Scientist: Which surface of the target does the binder cover?

Colleague: The target is an SHSP domain-containing protein from Ericales. The binder covers an exposed strand, K53 to I56 running on to H57 and A58, and beside it a greasy patch built from L107, F109, F110, L118, V121 and L123. Charged residues rim the site: R47 and R50 on one loop, D104 and R106 on another.

Target sequence: MENQDKPVVVLTGTAKEGKAGLPLGTVDIGRSENAYLFRVGLPGVRRNARDLKCDIHADGRVHIEGVAGDARIVKDKSAYDMKVKQLCPSGPFTITFGLPGPVDPRLSFFNFRGDGVLEVVVLSKSP

Scientist: And the binder we start from?

Colleague: A 65-residue minibinder. Its second strand, residues 28 to 32, pairs with the target's exposed strand through the backbone, while its two helices lie over the greasy patch. Every structure and every verdict here is computed, the verdicts resting on a score of the modeled interface; nothing is measured.

Starting binder: DEKEKIIEALEEFAKKHGIELEFDEDGESVFIYLNSFNLSDEIQKEFLKLFEYYALKYGGFSFLQ

Predicted complex (target, then binder):
Amino acid sequence: MENQDKPVVVLTGTAKEGKAGLPLGTVDIGRSENAYLFRVGLPGVRRNARDLKCDIHADGRVHIEGVAGDARIVKDKSAYDMKVKQLCPSGPFTITFGLPGPVDPRLSFFNFRGDGVLEVVVLSKSP
Amino acid sequence: DEKEKIIEALEEFAKKHGIELEFDEDGESVFIYLNSFNLSDEIQKEFLKLFEYYALKYGGFSFLQ
Repeated sequence: MENQDKPVVVLTGTAKEGKAGLPLGTVDIGRSENAYLFRVGLPGVRRNARDLKCDIHADGRVHIEGVAGDARIVKDKSAYDMKVKQLCPSGPFTITFGLPGPVDPRLSFFNFRGDGVLEVVVLSKSP
Repeated sequence: DEKEKIIEALEEFAKKHGIELEFDEDGESVFIYLNSFNLSDEIQKEFLKLFEYYALKYGGFSFLQ
């Protein structure tokens, strides 16, 4: 028997599996002889977000907090019946993780990419 | 030493471009405010060059799984 009278939304490829984009707070951690590199997915976080901060501790703990959301062009959300909602929710967030060893937080270099990934290189203290 | 020169360069870059970095008195933590409200595209490109230079200089990263 065919489908009912509901509209059909067809998802294919990666969208069908519910992983259509960068999840909030996914983390890559890399190490080299003298440094760590970490990448954090921050979808929906604007480059000019005043609430975004990254706190790097000498013992290797990293704490990132901010507010995820967009400056929506469409201001009246009630005007649209959302049939598919796969994006990360807006609102405040915290992300906490540990690097494998101690660091010198003063020797940190960061880049917030246009695709919403925060990249950081921080020099290690380990010999 | 080289680390002290790097710290001085980072502080000078941040001061020159109005980037907020906060260091704990004993170097126990750093707070990075991604305040791009006053950052032009040109400044962002300069900061990317600094990031790429040190990412390459201290590169050879093995990613944790």

Scientist: The first candidate is L34→G, in the loop just after the binder's second strand. L34 pairs with the target's L52 through the backbone and rests its side chain on L52, F110 and L118. What happens?

Colleague: The swap is expected to enhance affinity by a large margin, so it becomes the incumbent. G34 merely grazes R50 and L52, but the whole pose shifts. Binder I19 now reaches F110, E20 forms a salt bridge with R50, and L10 moves from F109 to L107. Glycine is small and flexible, which probably lets the loop settle differently.

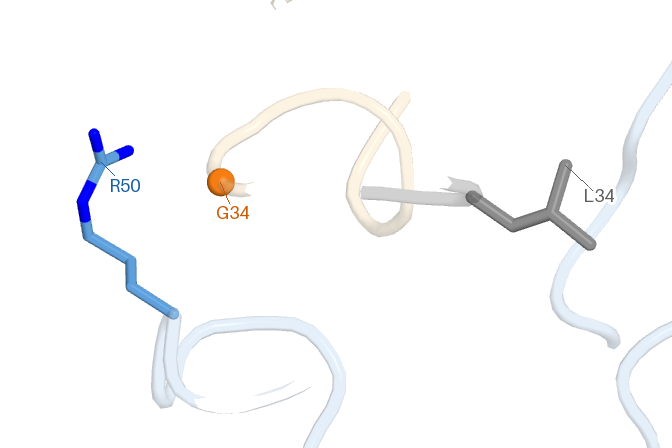
L34→G, with the old binder laid onto the new pose: old side chain gray, new one orange, target R50 blue. The close-ups each come from a single predicted structure, whose polar contacts are dashed; only those that persist from model to model count as bonds in the text.

Scientist: Next, F51→Q on the second helix. F51 sits among the target's L107, S108, F109, V121 and L123.

Colleague: This one is much less likely to bind, by the model, and the incumbent stays. Q51 keeps only F109. Elsewhere, I19 loses F110, and hydrogen bonds from L39 to R47 and from Q44 to F110 disappear; a few new contacts, such as F37 on F110, don't make up for it. A polar side chain is likely a poor match for so greasy a pocket.

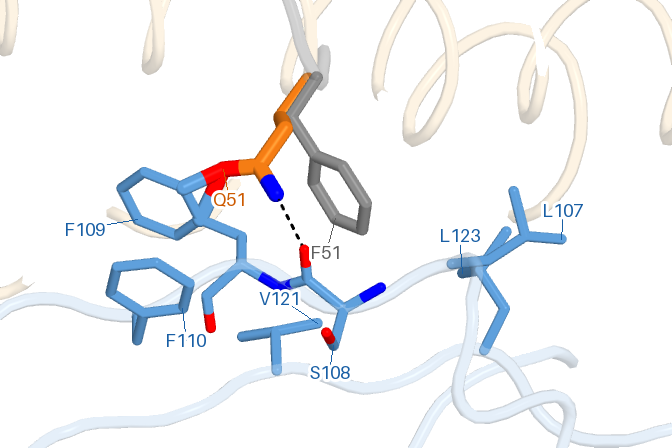
F51→Q, with target residues L107, S108, F109, F110, V121 and L123.

Scientist: Then N38→E, in the loop leading to the second helix. N38 lies against the target's R47 and N48.

Colleague: Predicted affinity drops sharply, and the swap is dropped. The model no longer settles on a trustworthy placement, so there are no new contacts to read. Simple charge attraction to R47 would have favored glutamate, so the contacts leave this result unexplained.

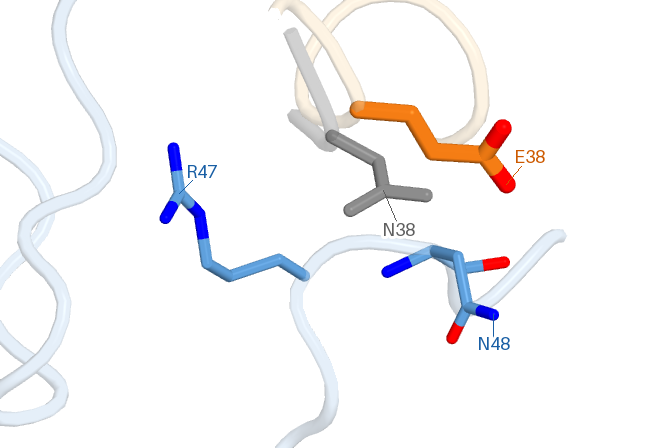
N38→E, with target residues R47 and N48.

Scientist: The next candidate carries two swaps, V30→L and F63→I. V30, on the second strand, pairs with I56 through the backbone and touches I56 and P105 with its side chain. F63, near the tail, leans on V121.

Colleague: Together they are expected to enhance affinity, and both are carried forward. L30 keeps the backbone pairing and its hold on P105, though its side chain leaves I56. I63 stays on V121 and adds F109. Both new residues are greasy in greasy surroundings, which probably suits them, but nothing here says which one matters more.

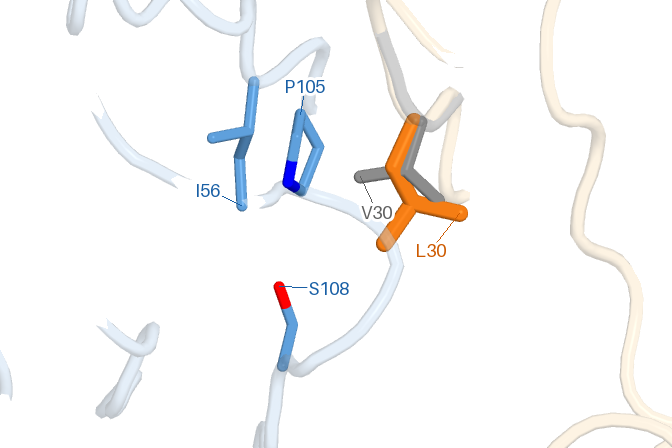
V30→L, with target residues I56, P105 and S108.

Scientist: Another pair: E20→D on the first strand and L48→A on the second helix. E20 holds a salt bridge with R50, and L48 rests on F109.

Colleague: The pair is less likely to bind, by the model, so the incumbent stands. D20 has no lasting contact with the target, while A48 still touches F109. Aspartate is shorter than glutamate and may fall short of R50; alanine also offers less greasy surface. The two effects can't be separated.

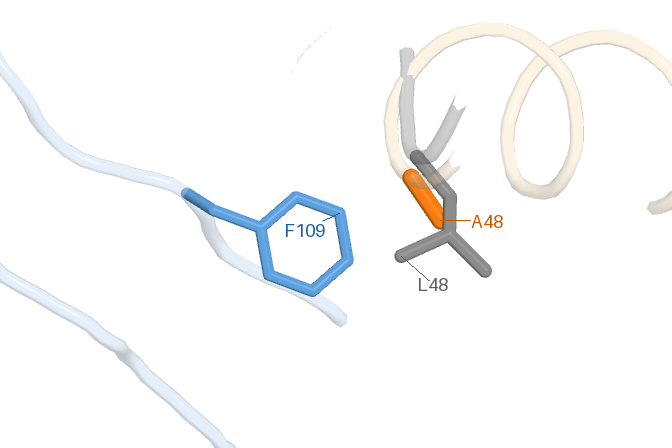
L48→A, with target residue F109.

Scientist: What about F31→I, in the middle of the second strand? F31 lies on K53 and D55.

Colleague: It is expected to reduce affinity, and isn't kept. I31 still covers K53 and D55. G34 gains a backbone pairing with L52 and F37 gains F110, but the salt bridge from E20 to R50 is gone. That loss may be part of the cost, along with the missing aromatic ring.

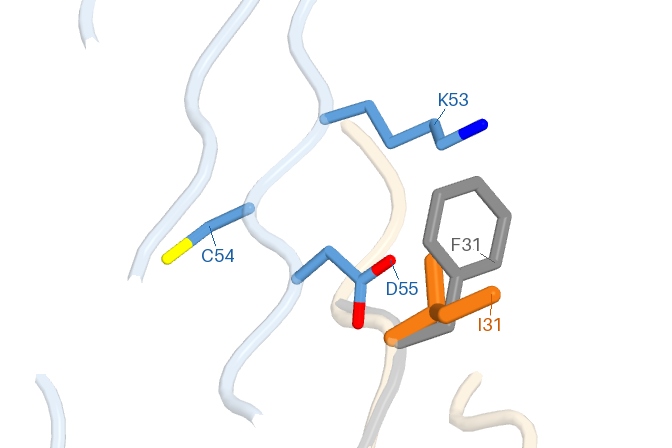
F31→I, with target residues K53, C54 and D55.

Scientist: Y33→D comes next, right at the end of that strand. Y33 only brushes L52 and K53.

Colleague: For so light a contact, the fall in predicted affinity is steep, and the incumbent is unchanged. The variant has no reliable pose. A negative charge near K53 sounds favorable, so the listed contacts don't account for the result.

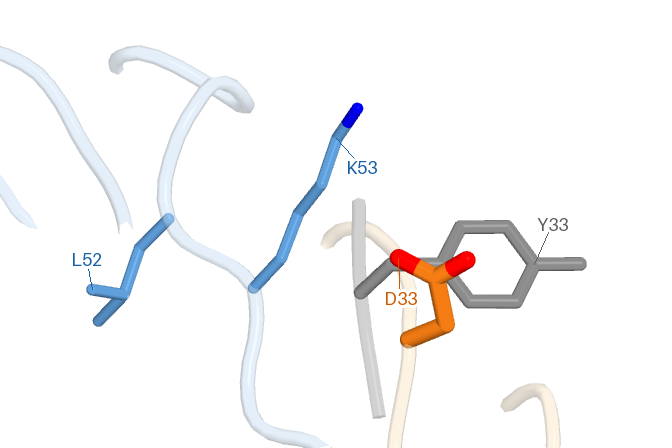
Y33→D, laid onto the earlier design's pose, with target residues L52 and K53.

Scientist: L48→M, then. L48 touches F109 from the second helix.

Colleague: Less likely to bind, by the model, so leucine stays. M48 still covers F109, and E4 even picks up a salt bridge with R106, but I63 lets go of V121. Those changes point in opposite directions and give no clear reason.

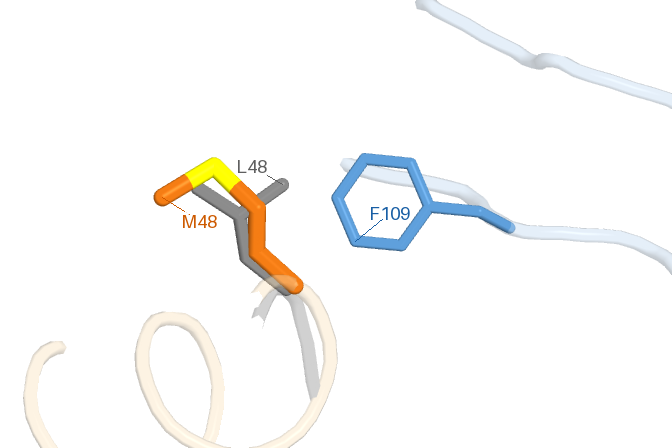
L48→M, with target residue F109.

Scientist: Two swaps on the second strand now, E28→Y and I32→F. E28 pairs with A58 through the backbone. I32 pairs with C54 the same way and sets its side chain on F110.

Colleague: This candidate is expected to reduce affinity severely, and neither swap is kept. No dependable pose remains for either residue. Both new side chains are bulky rings, perhaps too large for a strand held so close to the target, but which one does the damage is unknown.

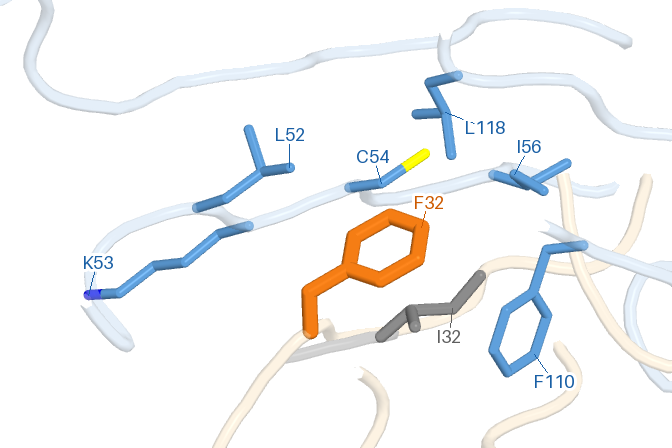
I32→F, laid onto the earlier design's pose, with target residues L52, K53, C54, I56, F110 and L118.

Scientist: S29→Y sits between those two. S29 is in contact with H57.

Colleague: A large loss again, by the model, and serine remains. The placement can't be trusted, so there is no new contact to describe. Tyrosine is far bigger than serine, and crowding is the likeliest explanation.

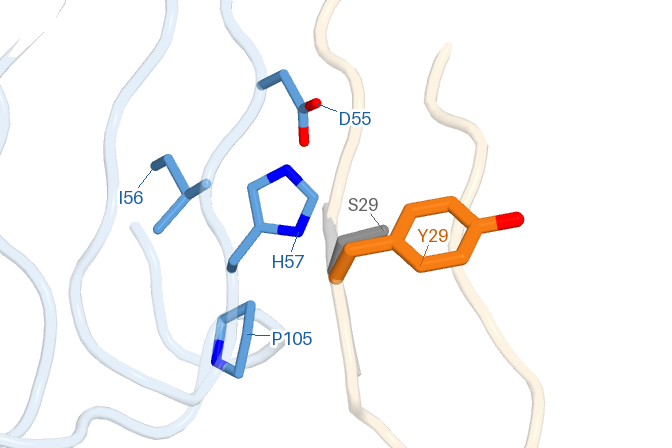
S29→Y, with target residues D55, I56, H57 and P105.

Scientist: On the first strand there's L21→V. L21 rests on F110.

Colleague: That swap is more likely to bind, by the model, and it joins the incumbent. V21 still rests on F110, while E28 now touches A58 and L30 reaches R106. The slimmer side chain may let the neighboring strand sit a little better.

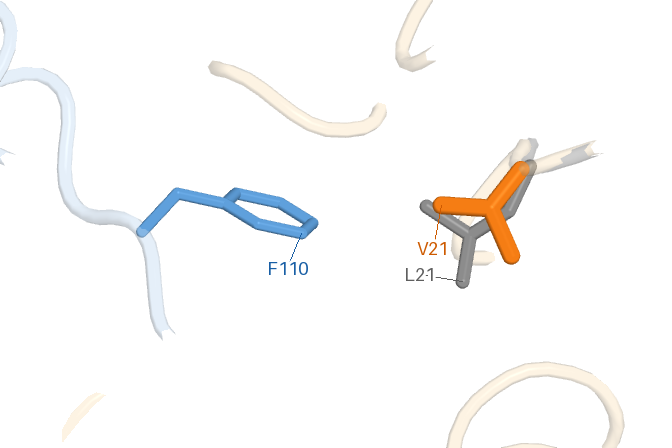
L21→V, with target residue F110.

Scientist: F31→I returns on this new incumbent, now alongside K57→V on the second helix. F31 touches D55 here, and K57 has no steady contact with the target.

Colleague: The pair is expected to reduce affinity, so neither is taken up. I31 trades D55 for K53, and V57 touches nothing. S29 gains a hydrogen bond to D55, but E11 loses its salt bridge with R106, I19 loses F110 and E28 loses A58. The result agrees with the earlier F31→I candidate, though the share due to V57 is unknown.

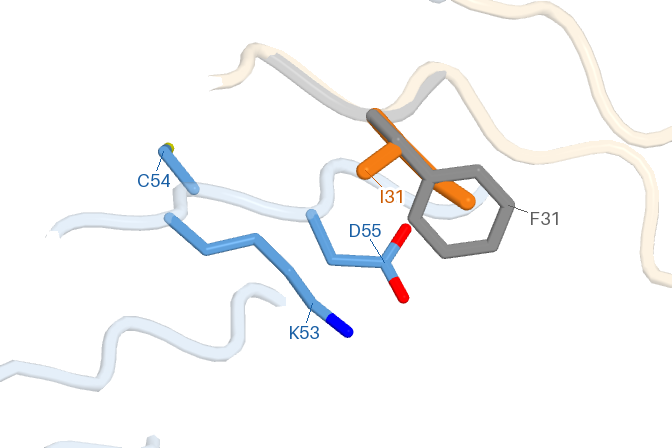
F31→I in the later incumbent, with target residues K53, C54 and D55.

Scientist: And V21→F, at the spot that has just changed? V21 lies on F110.

Colleague: It's less likely to bind, by the model; valine stays. F21 finds no steady partner on the target, and the first helix loosens: K3 loses its salt bridge with D104, E11 loses R106, and L10 loses L107. The larger ring probably doesn't fit where valine does.

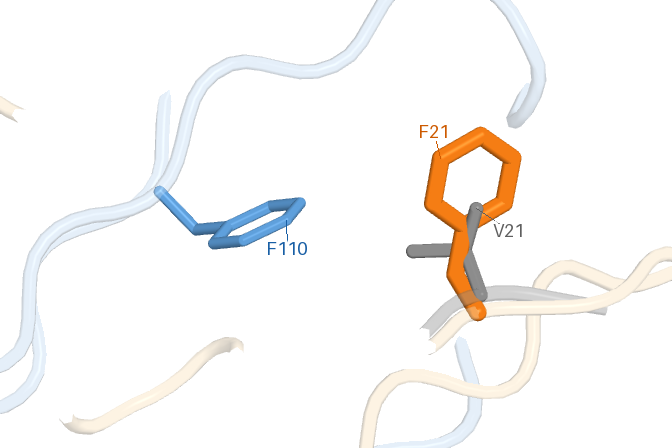
V21→F, with target residue F110.

Scientist: Next, E28→K with N35→A. E28 pairs with A58 through the backbone and also touches it with its side chain; N35, in the loop, grazes R50.

Colleague: Predicted affinity falls far, and the incumbent holds. The pose shifts, K28 only skims I56, H57 and P105, and the pairing with A58 is gone. A35 touches nothing steadily. E11 and L30 both lose R106, and L39 loses its hydrogen bond to R47. Losing the strand pairing probably hurts, but the two swaps can't be told apart.

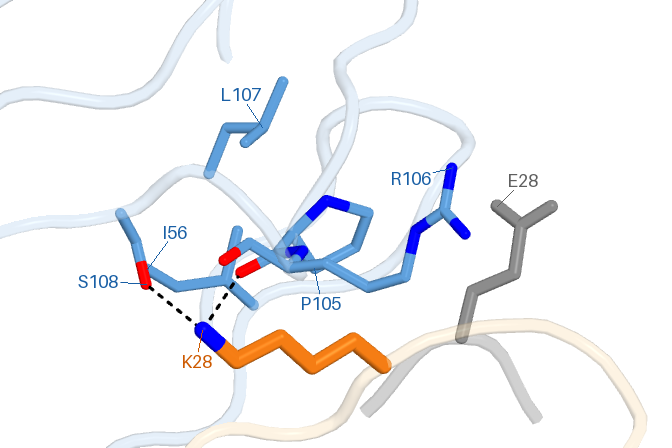
E28→K, with the old binder laid onto the new pose and target residues I56, P105, R106, L107 and S108.

Scientist: S29→Y gets a second test, on the current incumbent. S29 now makes a hydrogen bond to H57 as well as lying against it.

Colleague: The expected loss is large here too, and serine stays. This time there is a pose to read: Y29 just skims I56, H57 and P105. E11 loses R106, I19 loses F110 and E28 loses A58. Bulk again looks like the problem.

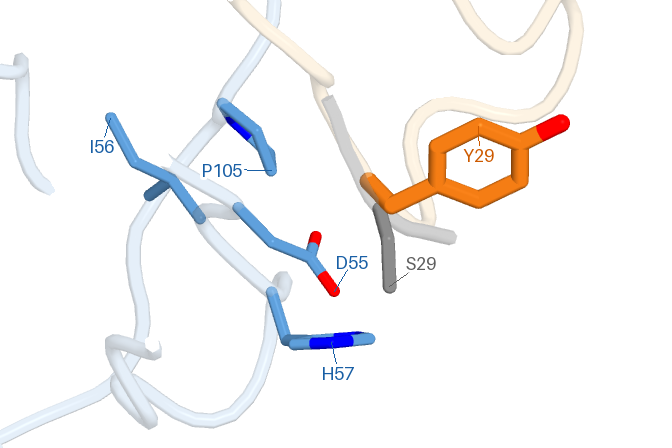
S29→Y in the later incumbent, with target residues D55, I56, H57 and P105.

Scientist: Y33→V tries something greasy where Y33 brushes L52 and K53.

Colleague: It is much less likely to bind, by the model, and isn't adopted. V33 brushes the same two residues, and I32 gains C54, but E11 and L30 lose R106 and E28 loses A58. Valine has neither the ring nor the hydroxyl of tyrosine; one or both may matter here.

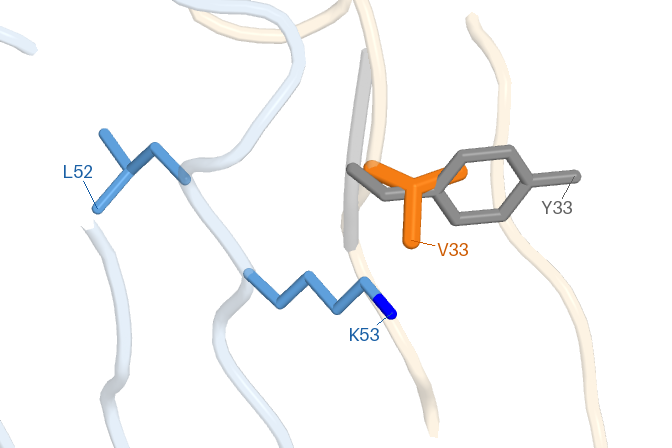
Y33→V, with target residues L52 and K53.

Scientist: F51→L keeps position 51 greasy. F51 still sits among L107, S108, F109, V121 and L123.

Colleague: Even so, affinity is expected to drop steeply, and phenylalanine stays. No convincing pose comes back. Since leucine is greasy too, the pocket probably needs the size and flat ring of phenylalanine.

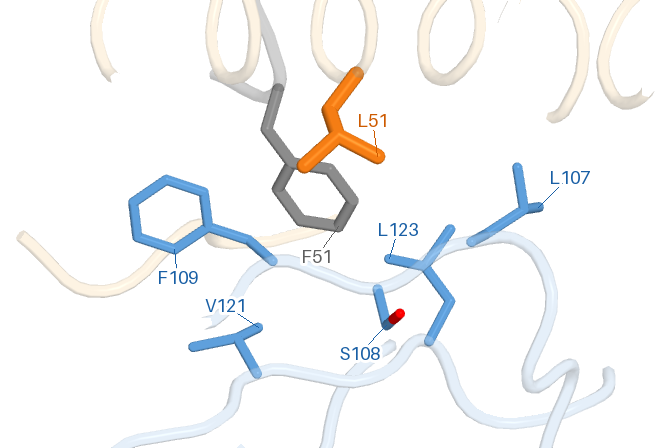
F51→L, with target residues L107, S108, F109, V121 and L123.

Scientist: The next candidate undoes two earlier swaps at once, L30→V and G34→L. L30 pairs with I56 through the backbone and touches P105 and R106; G34 grazes A49, R50 and L52.

Colleague: It is far less likely to bind, by the model, and the incumbent keeps L30 and G34. Neither reverted residue has a credible placement. That fits the gains seen when the two swaps came in, but doesn't divide the loss between them.

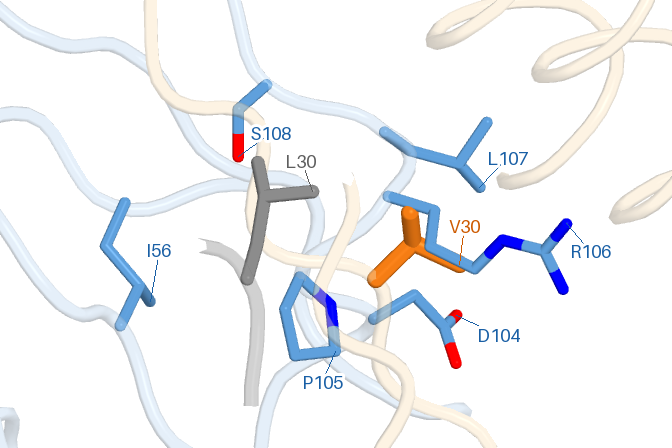
L30→V, laid onto the earlier design's pose, with target residues I56, D104, P105, R106, L107 and S108.

Scientist: So which design is the best overall?

Colleague: The one carrying L34→G, V30→L, F63→I and L21→V. It is predicted to bind far better than the start, with a confident modeled interface.

Final binder: DEKEKIIEALEEFAKKHGIEVEFDEDGESLFIYGNSFNLSDEIQKEFLKLFEYYALKYGGFSILQ

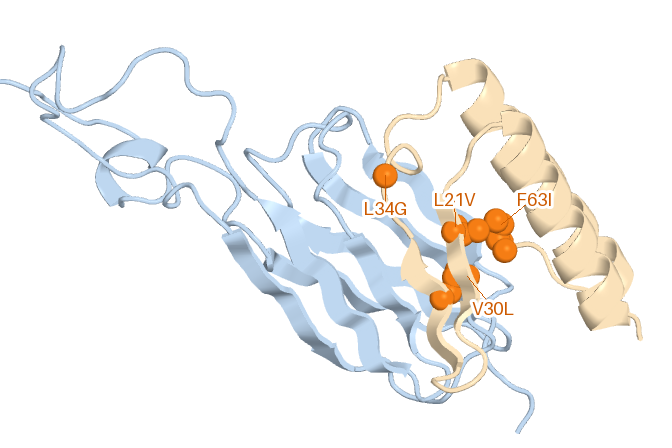
The whole final complex, target pale blue and binder pale orange, with the side chains that differ from the start as orange spheres.

Scientist: What does this target want from a binder, then?

Colleague: The predictions favor a few things:

First, a strand that pairs with C54, I56 and A58 through its backbone and carries side chains that fit. Serine suits position 29, where tyrosine fails twice. Phenylalanine beats isoleucine at 31. Leucine at 30 looks good, though it was only ever tested alongside other swaps. E28 and I32 are best left alone, with the same caution.

Second, a large aromatic ring at 51 for the pocket around F109, since both glutamine and leucine lose badly. Leucine at 48 is preferred to methionine, and probably to alanine. At 21, facing F110, slim valine beats both leucine and phenylalanine.

Third, care with the loops. Glycine at 34 gives a large gain despite touching little, and Y33 and N38 tolerate none of the swaps tried. A light contact doesn't make a position free to change.

Last, charges that match the rim: acidic E11 and E20 meet R106 and R50, and K3 meets D104. These bridges often vanish in the weaker candidates, but no swap tests one by itself, so their worth remains an inference.